# Reshaping a helical minibinder against a Pedobacter CHRD domain

A lysine on one of the target's strands is a meeting point for the binder, offering its charged tip for hydrogen bonds and its long carbon stem for nonpolar contact. The target is a CHRD domain-containing protein from Pedobacter, and the binder is a 63-residue helical miniprotein. All structures and binding effects here are model predictions, so experiments might show something different.

Target sequence: MPVLALLFFSACKKEVYTSEIYIRKQWKVDLSAAKITPTIAGRTDHAVAVLYLMDNNELHYDVYFDQPLQNGDVPGAVKINLGAAGANGAVLIDLKNPAFDTNRESKGSLIIDAQTANALTNQSNYLVVVSQQQAAGLVRGQVNN

Starting binder: GSEKEKEFRRLKRKLMRLASEEIFDKYGPLVFEFKMTKDPEVRERLAELFIKEAKEILKEILQ

Predicted starting complex, target first:
Amino acid sequence: MPVLALLFFSACKKEVYTSEIYIRKQWKVDLSAAKITPTIAGRTDHAVAVLYLMDNNELHYDVYFDQPLQNGDVPGAVKINLGAAGANGAVLIDLKNPAFDTNRESKGSLIIDAQTANALTNQSNYLVVVSQQQAAGLVRGQVNN
Amino acid sequence: GSEKEKEFRRLKRKLMRLASEEIFDKYGPLVFEFKMTKDPEVRERLAELFIKEAKEILKEILQ
Repeated sequence: MPVLALLFFSACKKEVYTSEIYIRKQWKVDLSAAKITPTIAGRTDHAVAVLYLMDNNELHYDVYFDQPLQNGDVPGAVKINLGAAGANGAVLIDLKNPAFDTNRESKGSLIIDAQTANALTNQSNYLVVVSQQQAAGLVRGQVNN
Repeated sequence: GSEKEKEFRRLKRKLMRLASEEIFDKYGPLVFEFKMTKDPEVRERLAELFIKEAKEILKEILQ
């Protein structure tokens, strides 16, 4: 779907369509502590991630926590790993430690290769956010089943 | 400005939390375009459009 097409209905019909990078696939992912394997005790944290894979293999991400982390915890690394729900697998994409801002949001983009983009779109994989108190993972959600 | 971007963020987060996959398919591209646009006038127009749409959708969801 062309990124700009939805916005140029009436007020912007004079706009030049100079560069069109298409969204190849987009995801909205609910991440919760309840989905971490093995189970972690006493956590009910939740995050949302929005991903856009573009036709030029740029992956854009926004990850945010809707509430402050419990127990004064601090979010850290964000990763996408291969694996079905309830299973842990290899790192597919390491977003490293994208800083979370004062709005509890981490956002950015990176270029991924074609094999990684294919895995992201066609294989079971999940997002995980680690934290200082939960170094193995605080919240998790499937990107693909 | 700053107040409109704060309202955009608040409504975006609420909508993304509550939206069905169908709603996300329709409005995800608008959120992406706002993320990528650097021109302040275009950003403000995109924010205005999204805020209007999100309020109507959220009103229906929260009935």

That lysine is the target's Lys28, which hydrogen bonds to the backbone of binder Met16 and Ala19. The binder's first helix presents Arg9, Lys12, Arg13 and Arg17 to a polar patch that includes the target's Asp66, Asn103 and Glu105. Its second helix lays Phe24 and Phe32 across the target's strands.

Each mutant carries replacements in the binder and is compared with the working design, the best so far, which is initially the starting sequence.

## F24Y, K26Y and F32Y

By the model, F24Y, K26Y and F32Y make binding far less likely. Binder Tyr24 hydrogen bonds to the target's Tyr52 but gives up Gln26 and Trp27, and the binder settles differently. Tyr32 keeps its predecessor's neighbours, while Tyr26 newly reaches target Leu6. The rearrangement around position 24 is a plausible cause, though nothing isolates it.

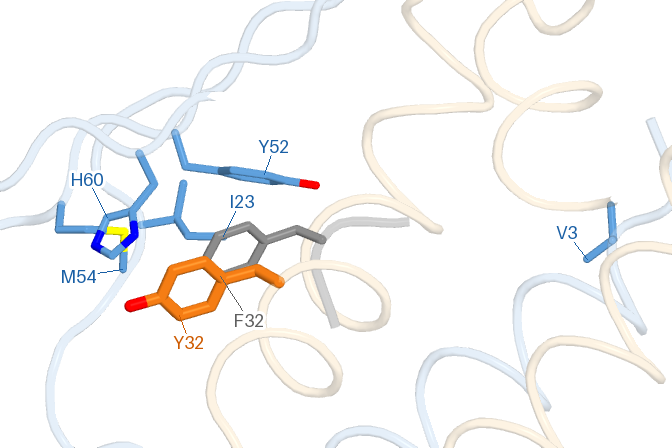
F32Y beside target Ile23, Tyr52, Met54 and His60, with the old side chain gray, the new one orange and target residues blue. Dashes in these pictures mark polar contacts in a single prediction; only those that persist from model to model count as bonds in the text.

## L30F and F32R

The mutant with L30F and F32R is far less likely to bind, and the model cannot place it reliably. Binder Leu30 had no lasting contact, but Phe32 rested against the target's Ile23, Tyr52, Met54 and His60. A charged arginine probably suits that largely nonpolar surface poorly.

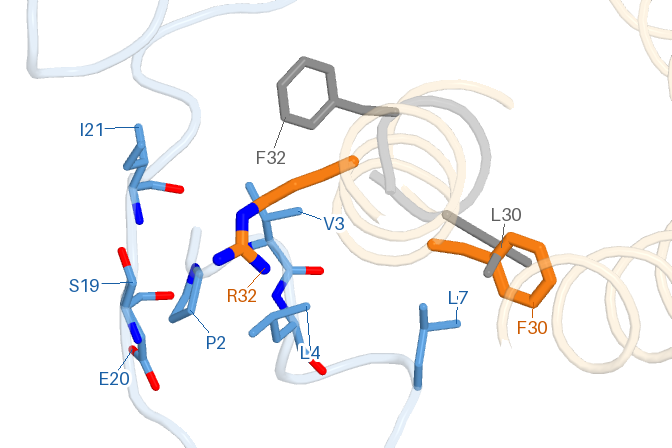
F32R and L30F, overlaid on the earlier pose, near target Val3, Leu4, Leu7 and Ile21.

## F24N and E33D

With F24N and E33D, the predicted chance of binding falls steeply. Binder Phe24 covered the target's Gln26, Trp27, Lys28 and Val50, whereas the small, polar asparagine only grazes Gln26 and Lys28. Asp33 adds little, and the repositioned binder loses Ala19's bond to target Lys28.

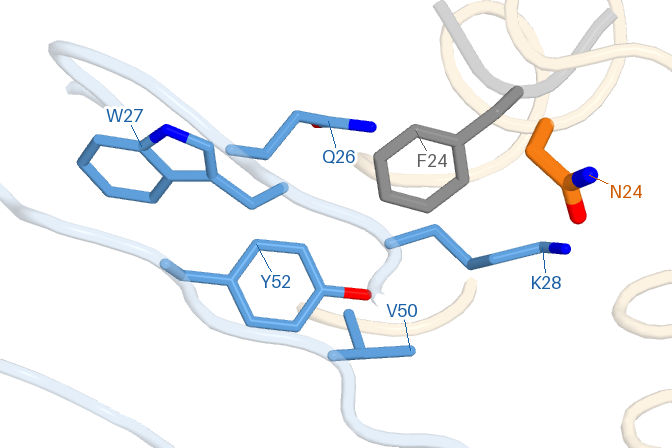
F24N with target Gln26, Trp27, Lys28 and Val50.

## F24L and R45V

F24L with R45V is less likely to bind, by the model. Binder Leu24 still meets the target's Gln26, Trp27 and Lys28, but loses Val50 and the backbone hydrogen bond to Gln26. Position 45, in the third helix, stays out of the interface, so the contacts point tentatively to the leucine.

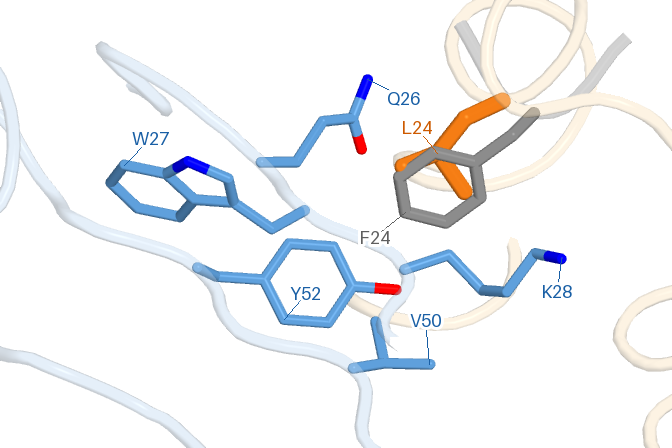
F24L with target Gln26, Trp27, Lys28 and Val50.

## F24L and D25Y

Pairing F24L with D25Y lowers the modelled likelihood of binding. Binder Leu24 keeps the backbone bond to target Gln26 but again misses Val50. Tyr25 leans on Gln26 more than the aspartate did, while binder Ala19 and Lys35 lose their polar links. Being hydrophobic may not be enough at position 24 if the shape is unsuitable.

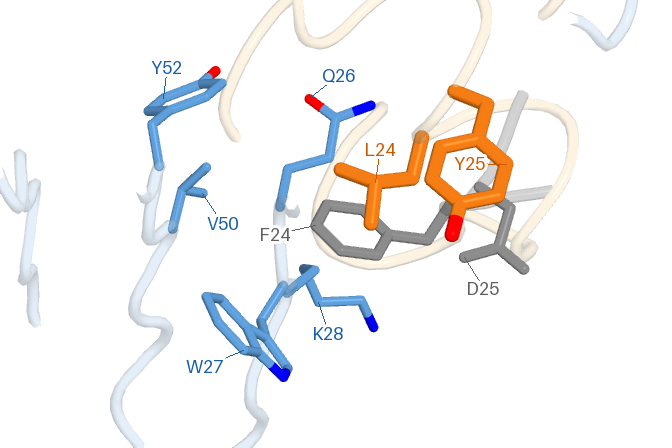
F24L and D25Y with target Gln26, Lys28 and Val50.

## A19R and L30Y

A19R and L30Y leave the binder far less likely to bind, with no dependable placement in the model. Binder Ala19 sits in a loop whose backbone bonds to target Lys28, and a bulky positive side chain might crowd or repel that lysine. Tyr30 could instead disturb the binder's own fold.

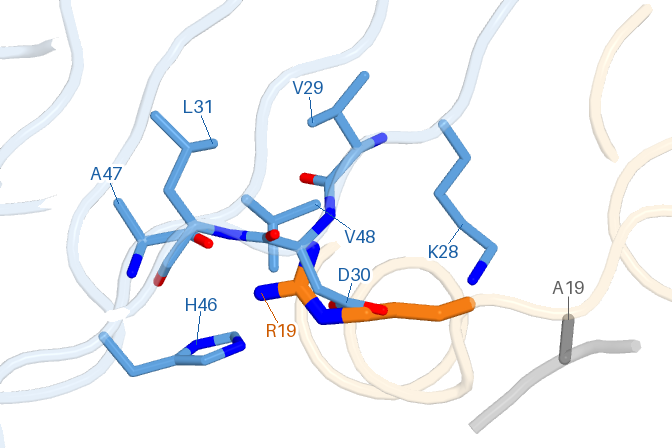
A19R, overlaid on the earlier pose, near target Lys28, Asp30, His46 and Val48.

## R9M and R17E

The model rates R9M with R17E far less likely to bind. Binder Met9 abandons the target's Asn103. Arg17 had a hydrogen bond to target His46 and a salt bridge to Asp66; glutamate bonds to Tyr64 instead and brings its negative charge close to Asp66. That repulsion may help explain why the binder moves.

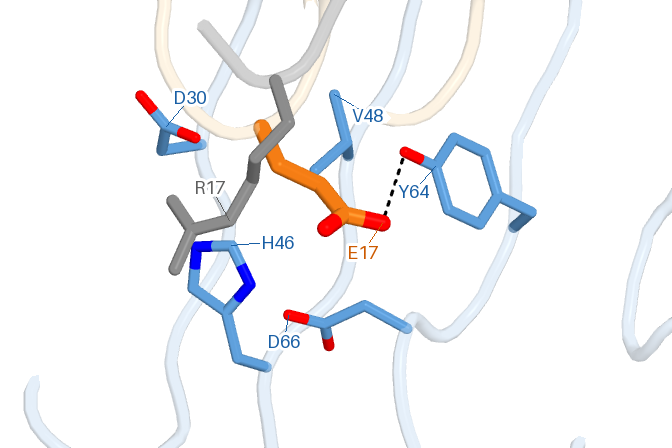
R17E with target His46, Tyr64 and Asp66.

## R9H, R17L and F24V

R9H, R17L and F24V together are about as likely to bind as the working design, by the model, and are not kept. The binder repositions, with His9 losing target Asn103 and Leu17 touching Asp66 without a salt bridge. Evidently neither arginine is indispensable in this combination.

Binder Val24 retains both target Val50 and the backbone bond to Gln26. Tyrosine, asparagine and leucine each lost at least one of these, which suggests that the pairing matters more than an aromatic ring.

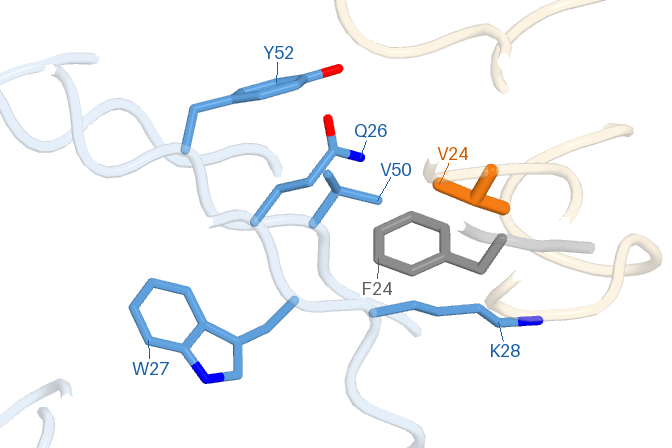
F24V with target Gln26, Lys28 and Val50.

## F24L, L30F and E33N

Binding becomes far less likely, by the model, with F24L, L30F and E33N. Binder Leu24 lacks both target Val50 and the backbone bond to Gln26. Phe30 finds target Leu6 and Asn33 brushes the same stretch, but Pro29 leaves target Ile23 and Lys35 loses its salt bridge to Asp62. The new peripheral contacts apparently cannot compensate.

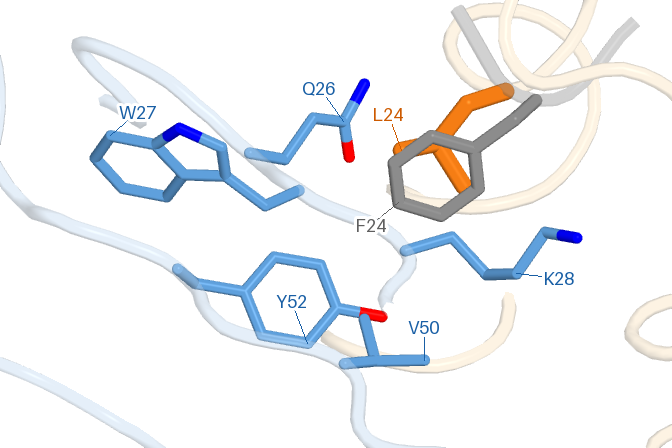
F24L with target Gln26, Trp27, Lys28 and Val50.

## D25N and P29I

D25N and P29I sharply reduce the predicted likelihood of binding. Binder Asn25 gains a backbone hydrogen bond to target Gln26, while Ile29 only skims Ile23, where proline sat snugly. Proline's rigidity may help shape the second helix, but these small contact changes do not explain so large a drop.

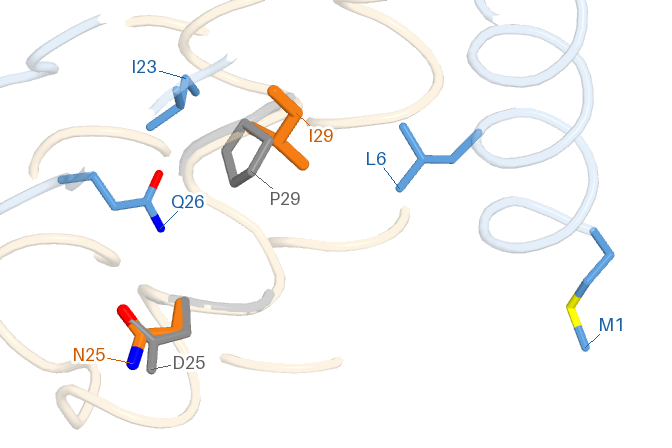
P29I and D25N with target Ile23 and Gln26.

## E33K and K35R

The mutant carrying E33K and K35R is more likely to bind, by the model, and becomes the working design. Binder Lys35 touched target His60, bridged to Asp62 and bonded to the backbone of Tyr61. Arginine's broader tip bonds to the backbones of both Tyr61 and Gly108, while binder Lys12 takes over Asp62.

Position 33 holds no lasting contact before or after. The arginine is therefore the more visible explanation, although the charge reversal at 33 may contribute.

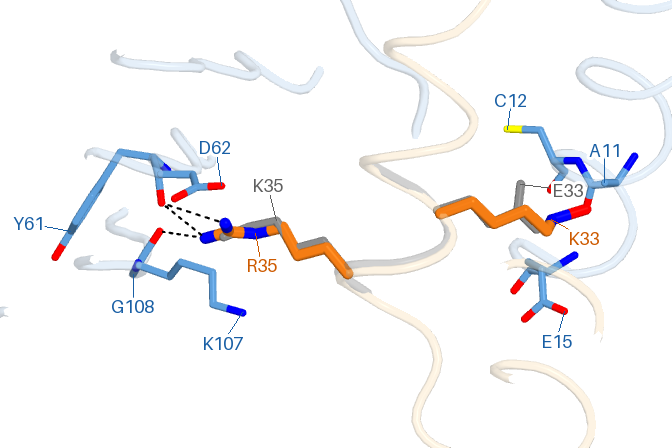
K35R and E33K with target Tyr61, Asp62 and Gly108.

## K12I, R17Q and E53L

Adding K12I, R17Q and E53L makes binding far less likely in the model. Binder Lys12 bridged the target's Asp62 and Glu105, which isoleucine cannot do. Gln17 lets go of target His46 and Asp66, and position 53 remains outside the interface. Since an earlier mutant tolerated losing Arg17, suspicion falls on Lys12 or the combined loss of charge.

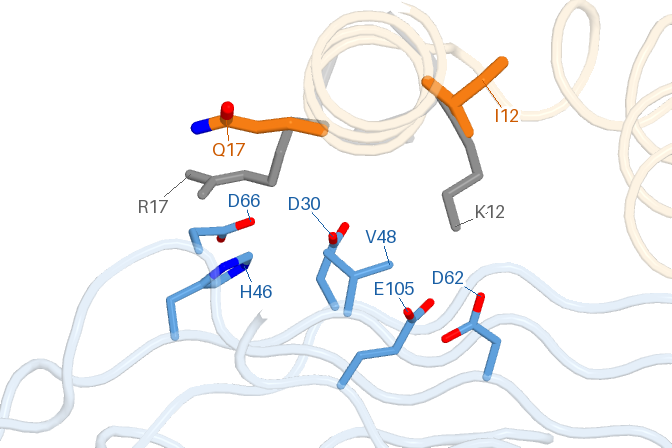
R17Q and K12I with target His46, Asp62, Asp66 and Glu105.

## R9Y and F24Y

R9Y with F24Y is predicted to be far less likely to bind. The binder slides, and Tyr9 trades target Asn103 for Lys107. Tyr24 keeps target Lys28 and Val50 but once more loses Trp27 and the backbone bond to Gln26. The added hydroxyl may be hard to accommodate in phenylalanine's position.

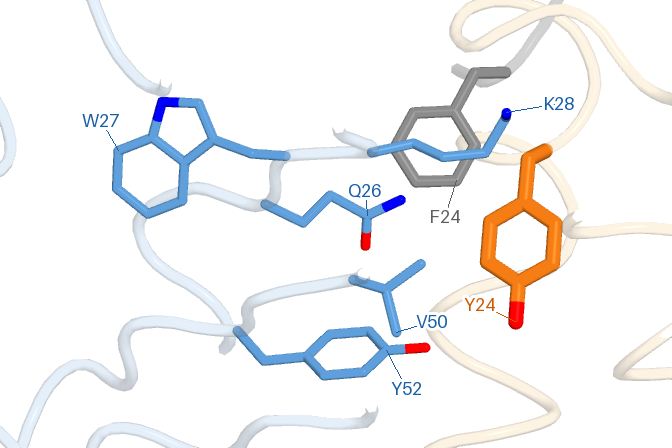
F24Y with target Gln26, Trp27, Lys28 and Val50.

## S20D, Y27V and V31M

S20D, Y27V and V31M raise the modelled likelihood of binding, and all three enter the working design. Binder Val31 only grazed target Tyr52, whereas the longer, flexible methionine reaches Val50 as binder Met16 leaves it. Positions 20 and 27 give up faint contacts with target Lys28, and binder Arg17 loses its hydrogen bond to His46. Better coverage of Val50 is a reasonable inference, but the credit belongs to the set.

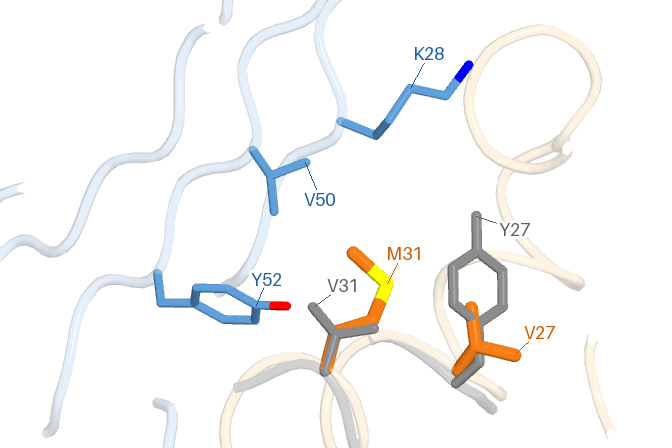
V31M and Y27V with target Lys28, Val50 and Tyr52.

## R9L and G28W

By the model, the R9L and G28W mutant is far less likely to bind. Binder Leu9 touches target Asn103 without a hydrogen bond. Gly28 bonded through its backbone to target Tyr52; tryptophan loses that bond and spreads over Gln26, Trp27, Lys28, Val50 and Tyr52. The binder moves and Phe24 parts from Gln26 and Trp27, suggesting that the two rings compete for space.

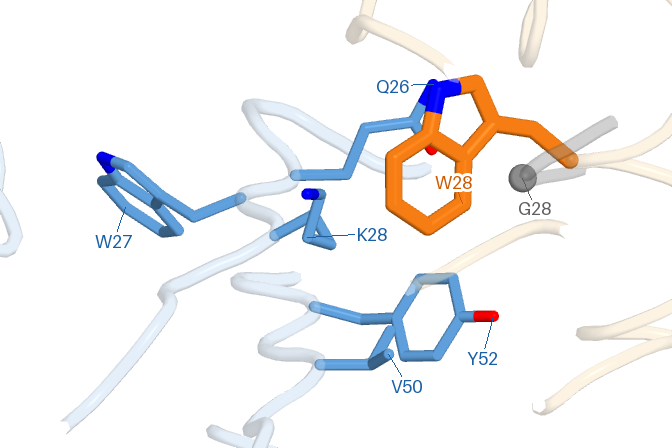
G28W with target Gln26, Trp27, Lys28, Val50 and Tyr52.

## R13Q and A19V

R13Q and A19V give a mutant that the model finds less likely to bind. Binder Gln13 stays against target Tyr64 but loses arginine's salt bridge to Glu105 and its bond to the Asn103 backbone. These probably outweigh any relief from repulsion by target Arg104. Val19 preserves the backbone bond to target Lys28.

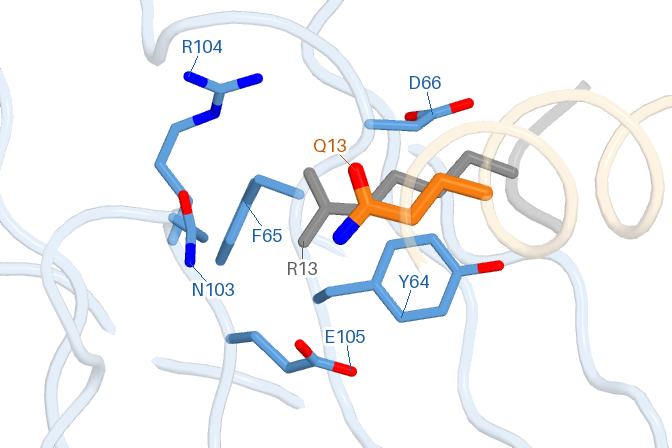
R13Q with target Tyr64, Asn103, Arg104 and Glu105.

## The resulting design

The best design carries S20D, Y27V, V31M, E33K and K35R. By the model, it is far more likely to bind than the starting sequence, and its interface is predicted with confidence.

Final binder: GSEKEKEFRRLKRKLMRLADEEIFDKVGPLMFKFRMTKDPEVRERLAELFIKEAKEILKEILQ

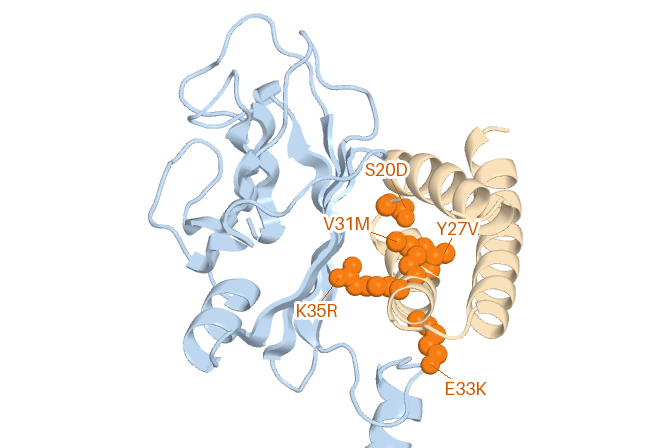
The final complex, with the target pale blue, the binder pale orange and side chains that differ from the start as orange spheres.

## What this target wants from a binder

The predictions favor nonpolar side chains across the target's strands. Binder position 24 should reach Val50 while its backbone bonds to Gln26, as phenylalanine does and valine does in one combination. Met31 adds contact with Val50, and Phe32 covers Ile23, Tyr52, Met54 and His60. Between them, the predictions favor keeping Gly28 and Pro29.

They also favor positive side chains around this core: binder Lys12 and Arg13 facing the target's Asp62 and Glu105, and Arg35 bonding to the backbone of Tyr61 and Gly108. Binder Arg9 and Arg17 appear more negotiable.

Mutants fare poorly in the model when they put an acid beside target Asp66, a charge at binder position 32, bulk at 19, 28 or 30, or tyrosine, asparagine or leucine at 24. Every replacement came with others, so these preferences remain inferences.